Researcher: The target is a TonB C-terminal domain-containing protein from Burkholderiales, with this sequence: MRHAITVLAAASLLAACQSTPPPALNTPTSAPPRTPAAIQLAASIDAYKSLVAQQIMAANAEYIFSGRLPPMLPAIVVLDLSVGPDGELKSVHVHRSRDSEASAAALAAVRRVPVFFPPAAHLMRRHARTFDFSETFLFNDQYRFQLRTLSGPQ

The starting minibinder is: MIILYGKEEDKEFEVKIEKLPDGSYKFTFEYRNKKKKVIITSIYPNVSPSLIKKALKNPAENLLDNYGFDSGKAKIKYGDSEWKDVTLESIIEQ

The predicted pose of the binder on its target:
């Protein structure tokens, strides 16, 4: 009842396809080309963790910070993650933290990832039910983070 | 190919599941609003019907819980079929 109206002025007519549902965007290549197998399936645990960390960063662009880490980090949170063979997140919990607000932010950041993590079956031991690994969140004083797996030299 | 699509005022999403020539499946989640854009892609070498169902359910839950698609209105398309109106809740409950 309060309307909302139509505000959309003629400006929205710049391109008749402005609201097209198709995937209008090409993903920019952010890394050098690699063999498809290496990109599609992680060959090692470190490569897998890097793919997971990249997915977390992609889902959390407004919660990250760029650049060097502060000399003294206000909060560090270590999460333990368990994923199934198909990449479904089975559990996430705080392994180590002294800041409850940062802990909540780290858990929320992982849960914001809207798809399964990369397939993990090929990295699991036979009969394992989950693939388990950790990630460390490095928070600044605005509760924005970097992930240790992707952070460069400190 | 399966496409789940939704649009509200200032935000829009697409979940796409497509079979690649080698038999694997590519899952793409795309979301955008005035401030941010999220694109996440995953490749699955083996896909069961139950994995497809979960792969739609997870983003549907996230779109409601974390991405603010409060109306829950969406459209889904299977292959070359016509678009069918659905709700995110119905995708979660399937």
């Amino acid at each position: 009842m309060r309307h909302a109206i139509t505000v959309l002025a003629a400006a929205s007519l710049l391109a008749a396809c402005q609201s097209t549902p198709p995937p209008a965007l090409n993903t920019p290549t952010s890394a050098p080309p690699r063999t498809p197998a290496a990109i599609q399936l992680a060959a090692s645990i470190d490569a897998y963790k890097s793919l997971v960390a990249q997915q977390i960063m992609a889902a959390n662009a407004e919660y990250i910070f760029s650049g060097r880490l502060p000399p003294m980090l206000p909060a560090i949170v270590v999460l333990d993650l368990s994923v199934g063979p198909d990449g479904e997140l089975k559990s996430v919990h705080v392994h180590r933290s002294r800041d409850s607000e940062a802990s909540a932010a780290a858990l929320a950041a992982v849960r914001r990832v809207p798809v399964f993590f990369p397939p993990a079956a090929h990295l699991m031991r036979r009969h394992a039910r989950t693939f388990d690994f950790s990630e460390t969140f490095l928070f600044n004083d605005q509760y924005r983070f970097q992930l240790r797996t992707l952070s460069g030299p400190q | 190919m399966i496409i789940l699509y939704g649009k509200e005022e200032d935000k829009e999403f697409e979940v796409k599941i497509e079979k690649l020539p080698d038999g694997s499946y590519k899952f793409t989640f795309e979301y955008r609003n005035k401030k941010k854009k999220v694109i996440i892609t995953s490749i699955y070498p083996n896909v069961s019907p139950s994995l497809i169902k979960k792969a739609l359910k997870n983003p549907a839950e996230n779109l409601l819980d974390n991405y603010g698609f409060d109306s829950g209105k969406a459209k889904i398309k299977y292959g070359d079929s016509e678009w069918k109106d659905v709700t995110l809740e119905s995708i979660i409950e399937q």

Modeller: All structures and changes in binding described here are predictions, not measurements.

Researcher: The first trial pairs S24K in the binder's third strand with Y44R in its fourth. What happens?

Modeller: The pair ranks better and becomes the incumbent. Y44 hydrogen-bonded to the backbone of target F116, whereas R44 bonds to the backbones of D86 and F117, still resting against P119. Arginine's reach and multiple donors plausibly suit these backbone groups. K24 only grazes target Q40. The binder also resettles, losing its S42 hydrogen bond to target Q55, so neither swap can take sole credit.

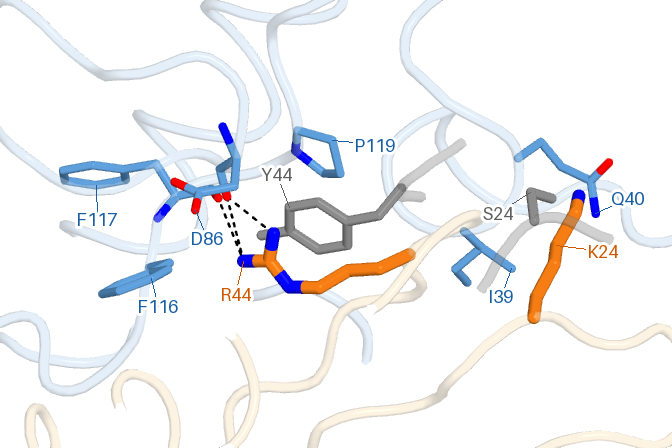
Y44R and S24K near target Q40, D86, F117 and P119, with old side chains gray, new ones orange and target residues blue. These views use one predicted model apiece and draw its polar contacts as dashes; the description keeps to bonds found in a majority of the models.

Researcher: What about N58Y, in the binder's first helix?

Modeller: It is predicted to boost binding, and is kept. N58 lay against target F116 alone; with some repositioning, tyrosine spreads across P114, V115 and F116. A broad ring probably covers this nonpolar loop better than a small amide does.

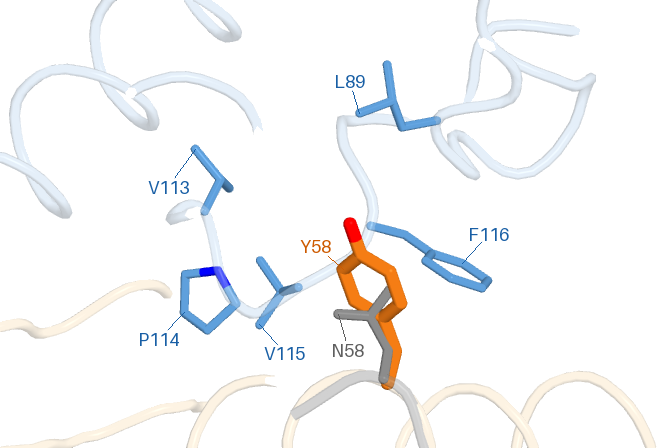
N58Y beside target P114, V115 and F116.

Researcher: And F29A, in the third strand, with Y58W?

Modeller: That variant comes out far behind in the prediction, with no reliable placement on the target. Binder F29 and Y58 both leaned on target P114 and V115. Alanine may leave a gap, or tryptophan may be too bulky, but the trial cannot separate them.

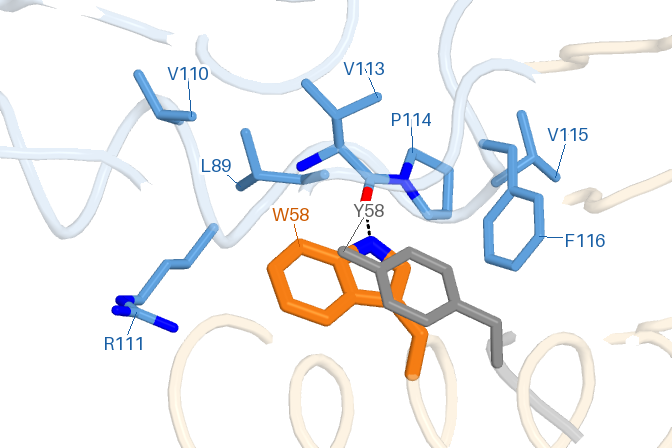
Y58W near target P114, V115 and F116.

Researcher: How does K24A do alongside N62D, in the helix?

Modeller: It ranks far worse, and how it would dock is uncertain. Binder K24 had no lasting contact in the incumbent, while N62 sat against target P114. I suspect aspartate, which brings a charge beside that loop and cannot donate side-chain hydrogen bonds, though it is not tried alone.

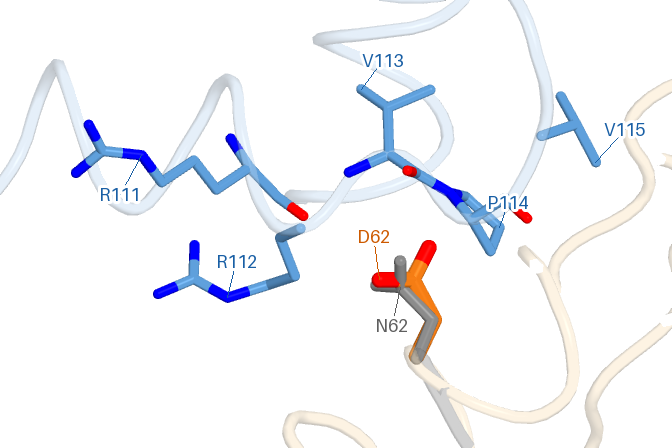
N62D, overlaid on the incumbent's pose, near target R111, V113 and P114.

Researcher: Take I40N by itself, in the fourth strand.

Modeller: This is expected to be a much weaker binder. Isoleucine nestled against target Q55, A58, P114 and V115. Asparagine gains hydrogen bonds to Q55 but loses A58. As the binder moves, its F29 leaves target V115 and its V38 leaves target A59. New hydrogen bonds apparently cannot repay the loss of nonpolar packing here.

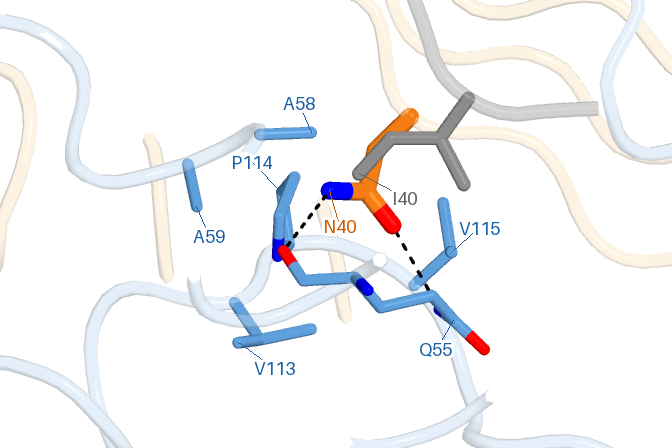
I40N among target Q55, A58, P114 and V115.

Researcher: What comes of E30R in the third strand with A55F in the helix?

Modeller: They come out ahead in the prediction, and both carry forward. Neither original residue held a steady contact. Now binder F55 rests on target F116, while R30 merely brushes target L25. In the adjusted pose, binder K36 also lies against target E62. The added aromatic contact is the likelier contributor, though that is an inference.

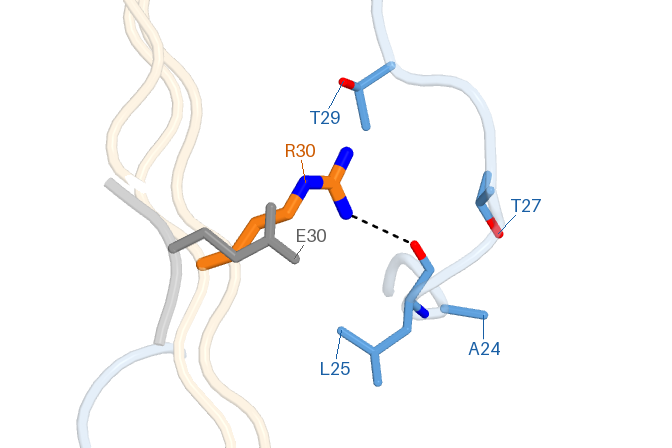
E30R near target A24, L25 and T27.

Researcher: Suppose the binder takes K36A, in a loop, and F55W.

Modeller: Predicted binding diminishes sharply, and no trustworthy complex emerges. Alanine cannot make the salt bridge that K36 formed with target E62, and tryptophan may not fit where F55 met target F116. Either could be responsible.

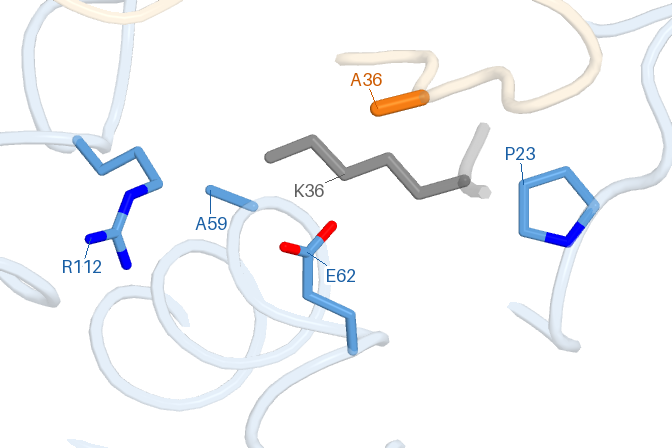
K36A, overlaid on the incumbent's pose, near target A59, E62 and R112.

Researcher: What about T41Q, in the fourth strand, with Y58M?

Modeller: The pair ranks far worse, without a dependable binding arrangement. Binder T41 had no regular partner, so suspicion falls on losing Y58's coverage of target P114, V115 and F116. Methionine is nonpolar but lacks a flat, rigid face. Glutamine could still share the blame.

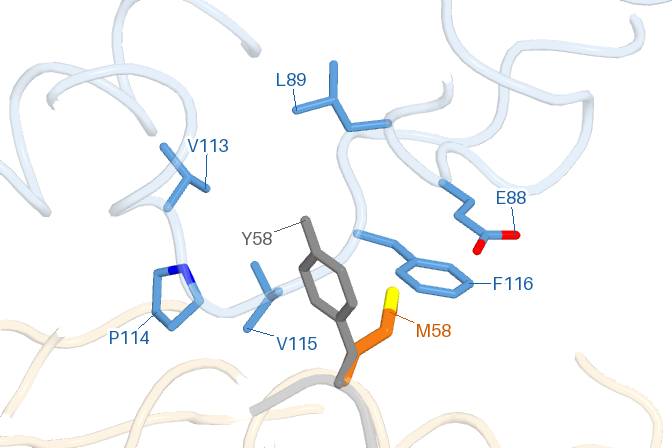
Y58M, overlaid on the incumbent's pose, beside target P114, V115 and F116.

Researcher: This trial combines R32Y and T41V in the strands with L51K and Y67N in the helix.

Modeller: Together they come out far behind in the prediction. Binder L51 lay against target D86 and F116, and lysine holds neither. Y67 pressed against target R112 and P114 and hydrogen-bonded to the R112 backbone; asparagine only skims R112. Binder Y32 loses a faint touch on target L25, and V41 lightly brushes P36 through I39. The helix losses seem the likeliest cause, although the pose also changes and binder R44 gains a bond to the F116 backbone.

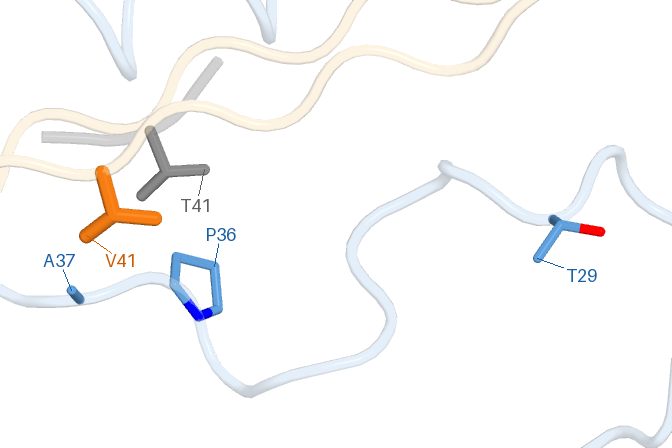
T41V near target T29, P36 and A37.

Researcher: And F29L and T41S in the strands, with P59V and L64I in the helix?

Modeller: The result is expected to be a stronger binder and becomes the incumbent. L29 keeps phenylalanine's contacts with target P114 and V115. Where proline just grazed P114, V59 sits against V115. S41 scarcely meets target Q55, and binder position 64 stays out of contact. As the binder readjusts, its F55 reaches V115 and its R44 bonds to the F116 backbone, while its I40 leaves P114. Closer packing around V115 may explain the gain, but no swap is isolated.

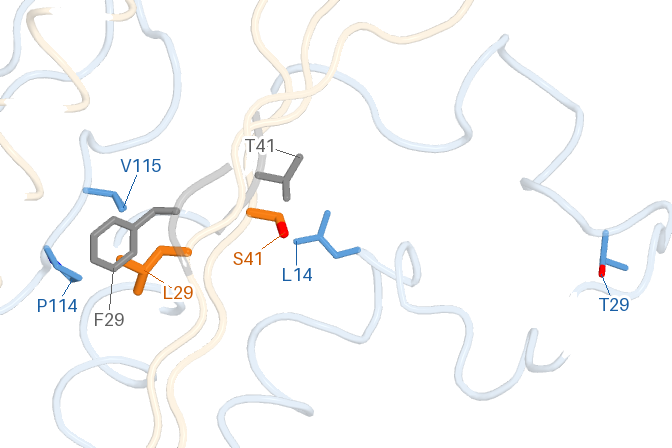
F29L and T41S with target T29, P114 and V115.

Researcher: How about P45F, in the loop after the fourth strand, with N62W?

Modeller: They are predicted to diminish binding greatly, leaving the docking unresolved. Binder P45 rested on target L41, and N62 by now hydrogen-bonded to the backbones of target R111 and V113. Tryptophan is unlikely to reproduce that compact polar fit, and replacing proline may also loosen the binder's loop.

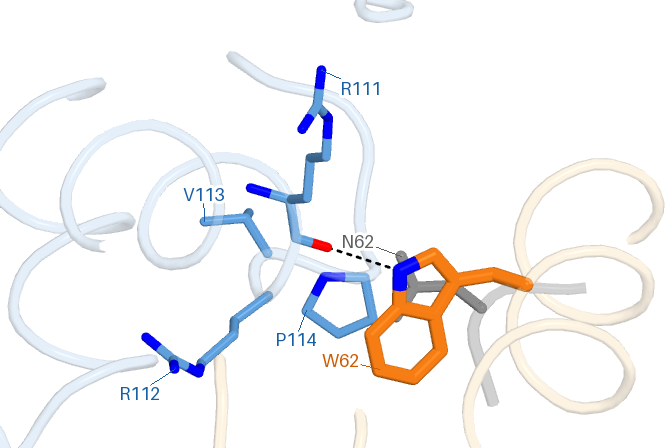
N62W near target R111, V113 and P114.

Researcher: What do K54A and Y58I do to the helix's fit?

Modeller: That design ranks far worse and finds no convincing position. Binder K54 formed salt bridges with target D86 and E88 and lay along F116. Alanine removes that charge and reach, while isoleucine takes away the ring over target P114 to F116. Both losses could matter.

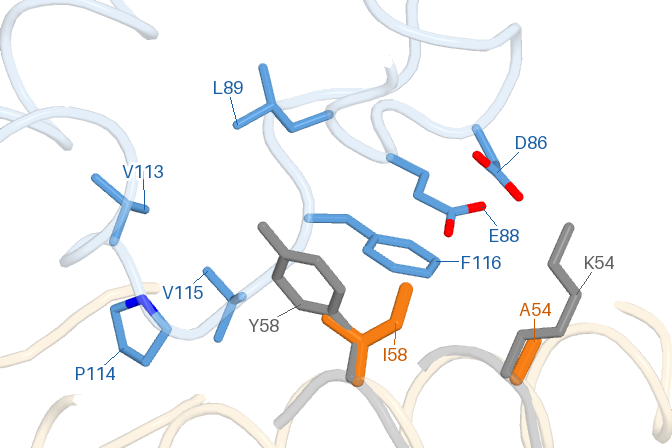
Y58I and K54A, overlaid on the incumbent's pose, near target D86, E88 and F116.

Researcher: Consider D22A in a loop, with K54I, Y58W and V59A in the helix.

Modeller: A much weaker binder is expected, and its placement is unreliable. Binder D22 had no stable contact, but the other swaps remove K54's salt bridges, enlarge the ring over target P114 to F116 and shorten the side chain against V115. Tryptophan at 58 again comes with other changes, so its own effect remains unknown.

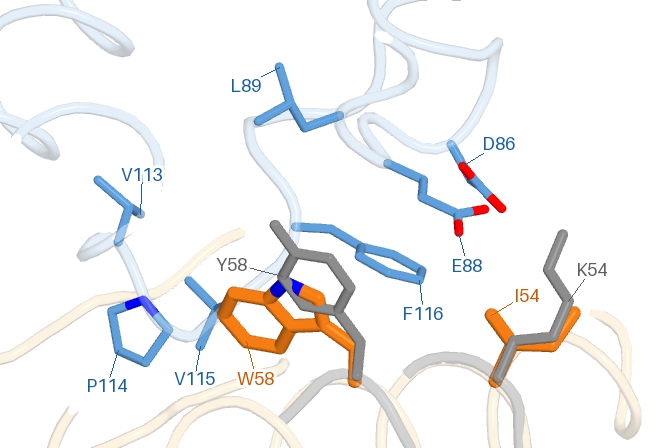
Y58W and K54I, overlaid on the incumbent's pose, near target D86, E88 and F116.

Researcher: What does V59M do alone?

Modeller: It comes out far behind in the prediction. Methionine touches target V115, as valine did. The binder moves, its I40 regaining target P114 and its I43 forming a backbone hydrogen bond with target I39. These contacts do not explain the drop; perhaps the longer side chain disturbs the overall fit.

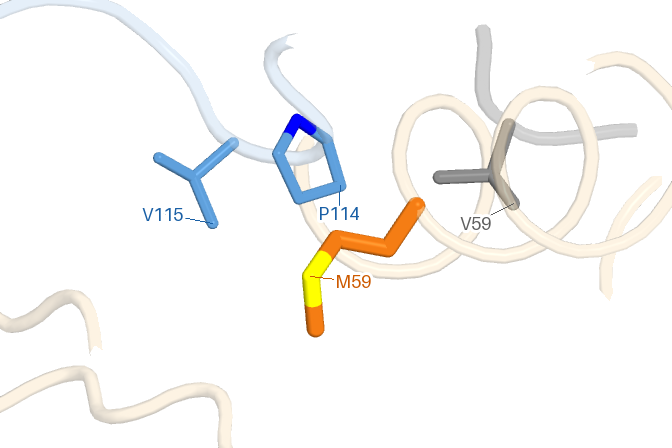
V59M beside target P114 and V115.

Researcher: And P45E together with Y58R?

Modeller: The combination ranks far worse. Binder E45 gives up proline's contact with target L41. R58 still meets target F116 and hydrogen-bonds to the R111 backbone, but no longer covers P114 and V115. In the altered pose, binder I40 reaches P114, while R44 loses its bond to the F116 backbone. Trading nonpolar contacts for charged side chains seems a poor exchange at these sites.

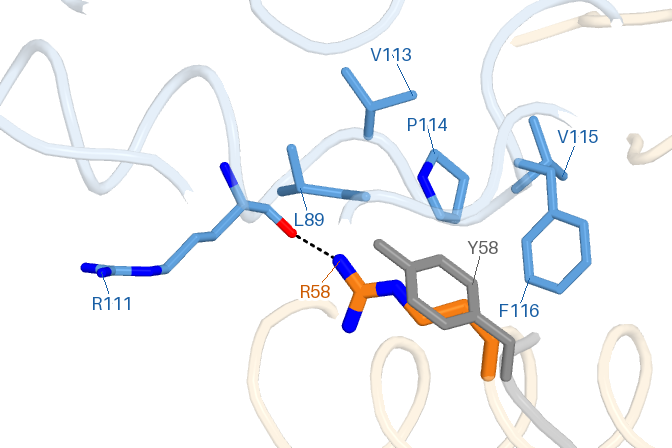
Y58R near target R111, P114, V115 and F116.

Researcher: Which design is best overall?

Modeller: The incumbent, carrying S24K, F29L, E30R, T41S, Y44R, A55F, N58Y, P59V and L64I. It ranks far better than the start, and its interface is predicted with confidence. Its sequence is: MIILYGKEEDKEFEVKIEKLPDGKYKFTLRYRNKKKKVIISSIRPNVSPSLIKKFLKYVAENLIDNYGFDSGKAKIKYGDSEWKDVTLESIIEQ

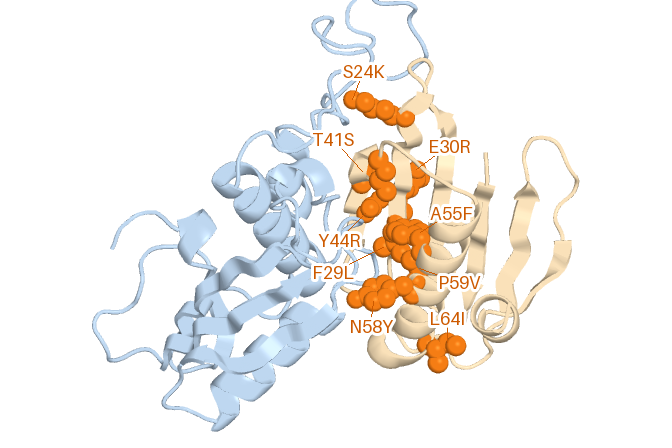
The final complex, with the target pale blue, the binder pale orange and side chains that differ from the start as orange spheres.

Researcher: What does this target want from a binder?

Modeller: The predictions favor nonpolar coverage of the target's P114, V115 and F116. On the binder, that means tyrosine at 58, phenylalanine at 55, compact valine at 59, leucine at 51, leucine or phenylalanine at 29, and isoleucine at 40. Single swaps give the clearest support for positions 40, 58 and 59; the rest is inferred from combinations and contacts.

Around that patch, the favored design meets the target's backbone with binder R44 at D86, F116 and F117, N62 at R111 and V113, and Y67 at R112. Binder K54 pairs with target D86 and E88, K36 pairs with E62, and P45 rests on L41.

The predictions argue against polar asparagine at 40 and longer methionine at 59. More tentatively, they discourage replacing Y58 or N62 and removing those salt bridges. An extra hydrogen bond or a larger side chain is no assurance of better predicted binding if the fit around the nonpolar loop suffers.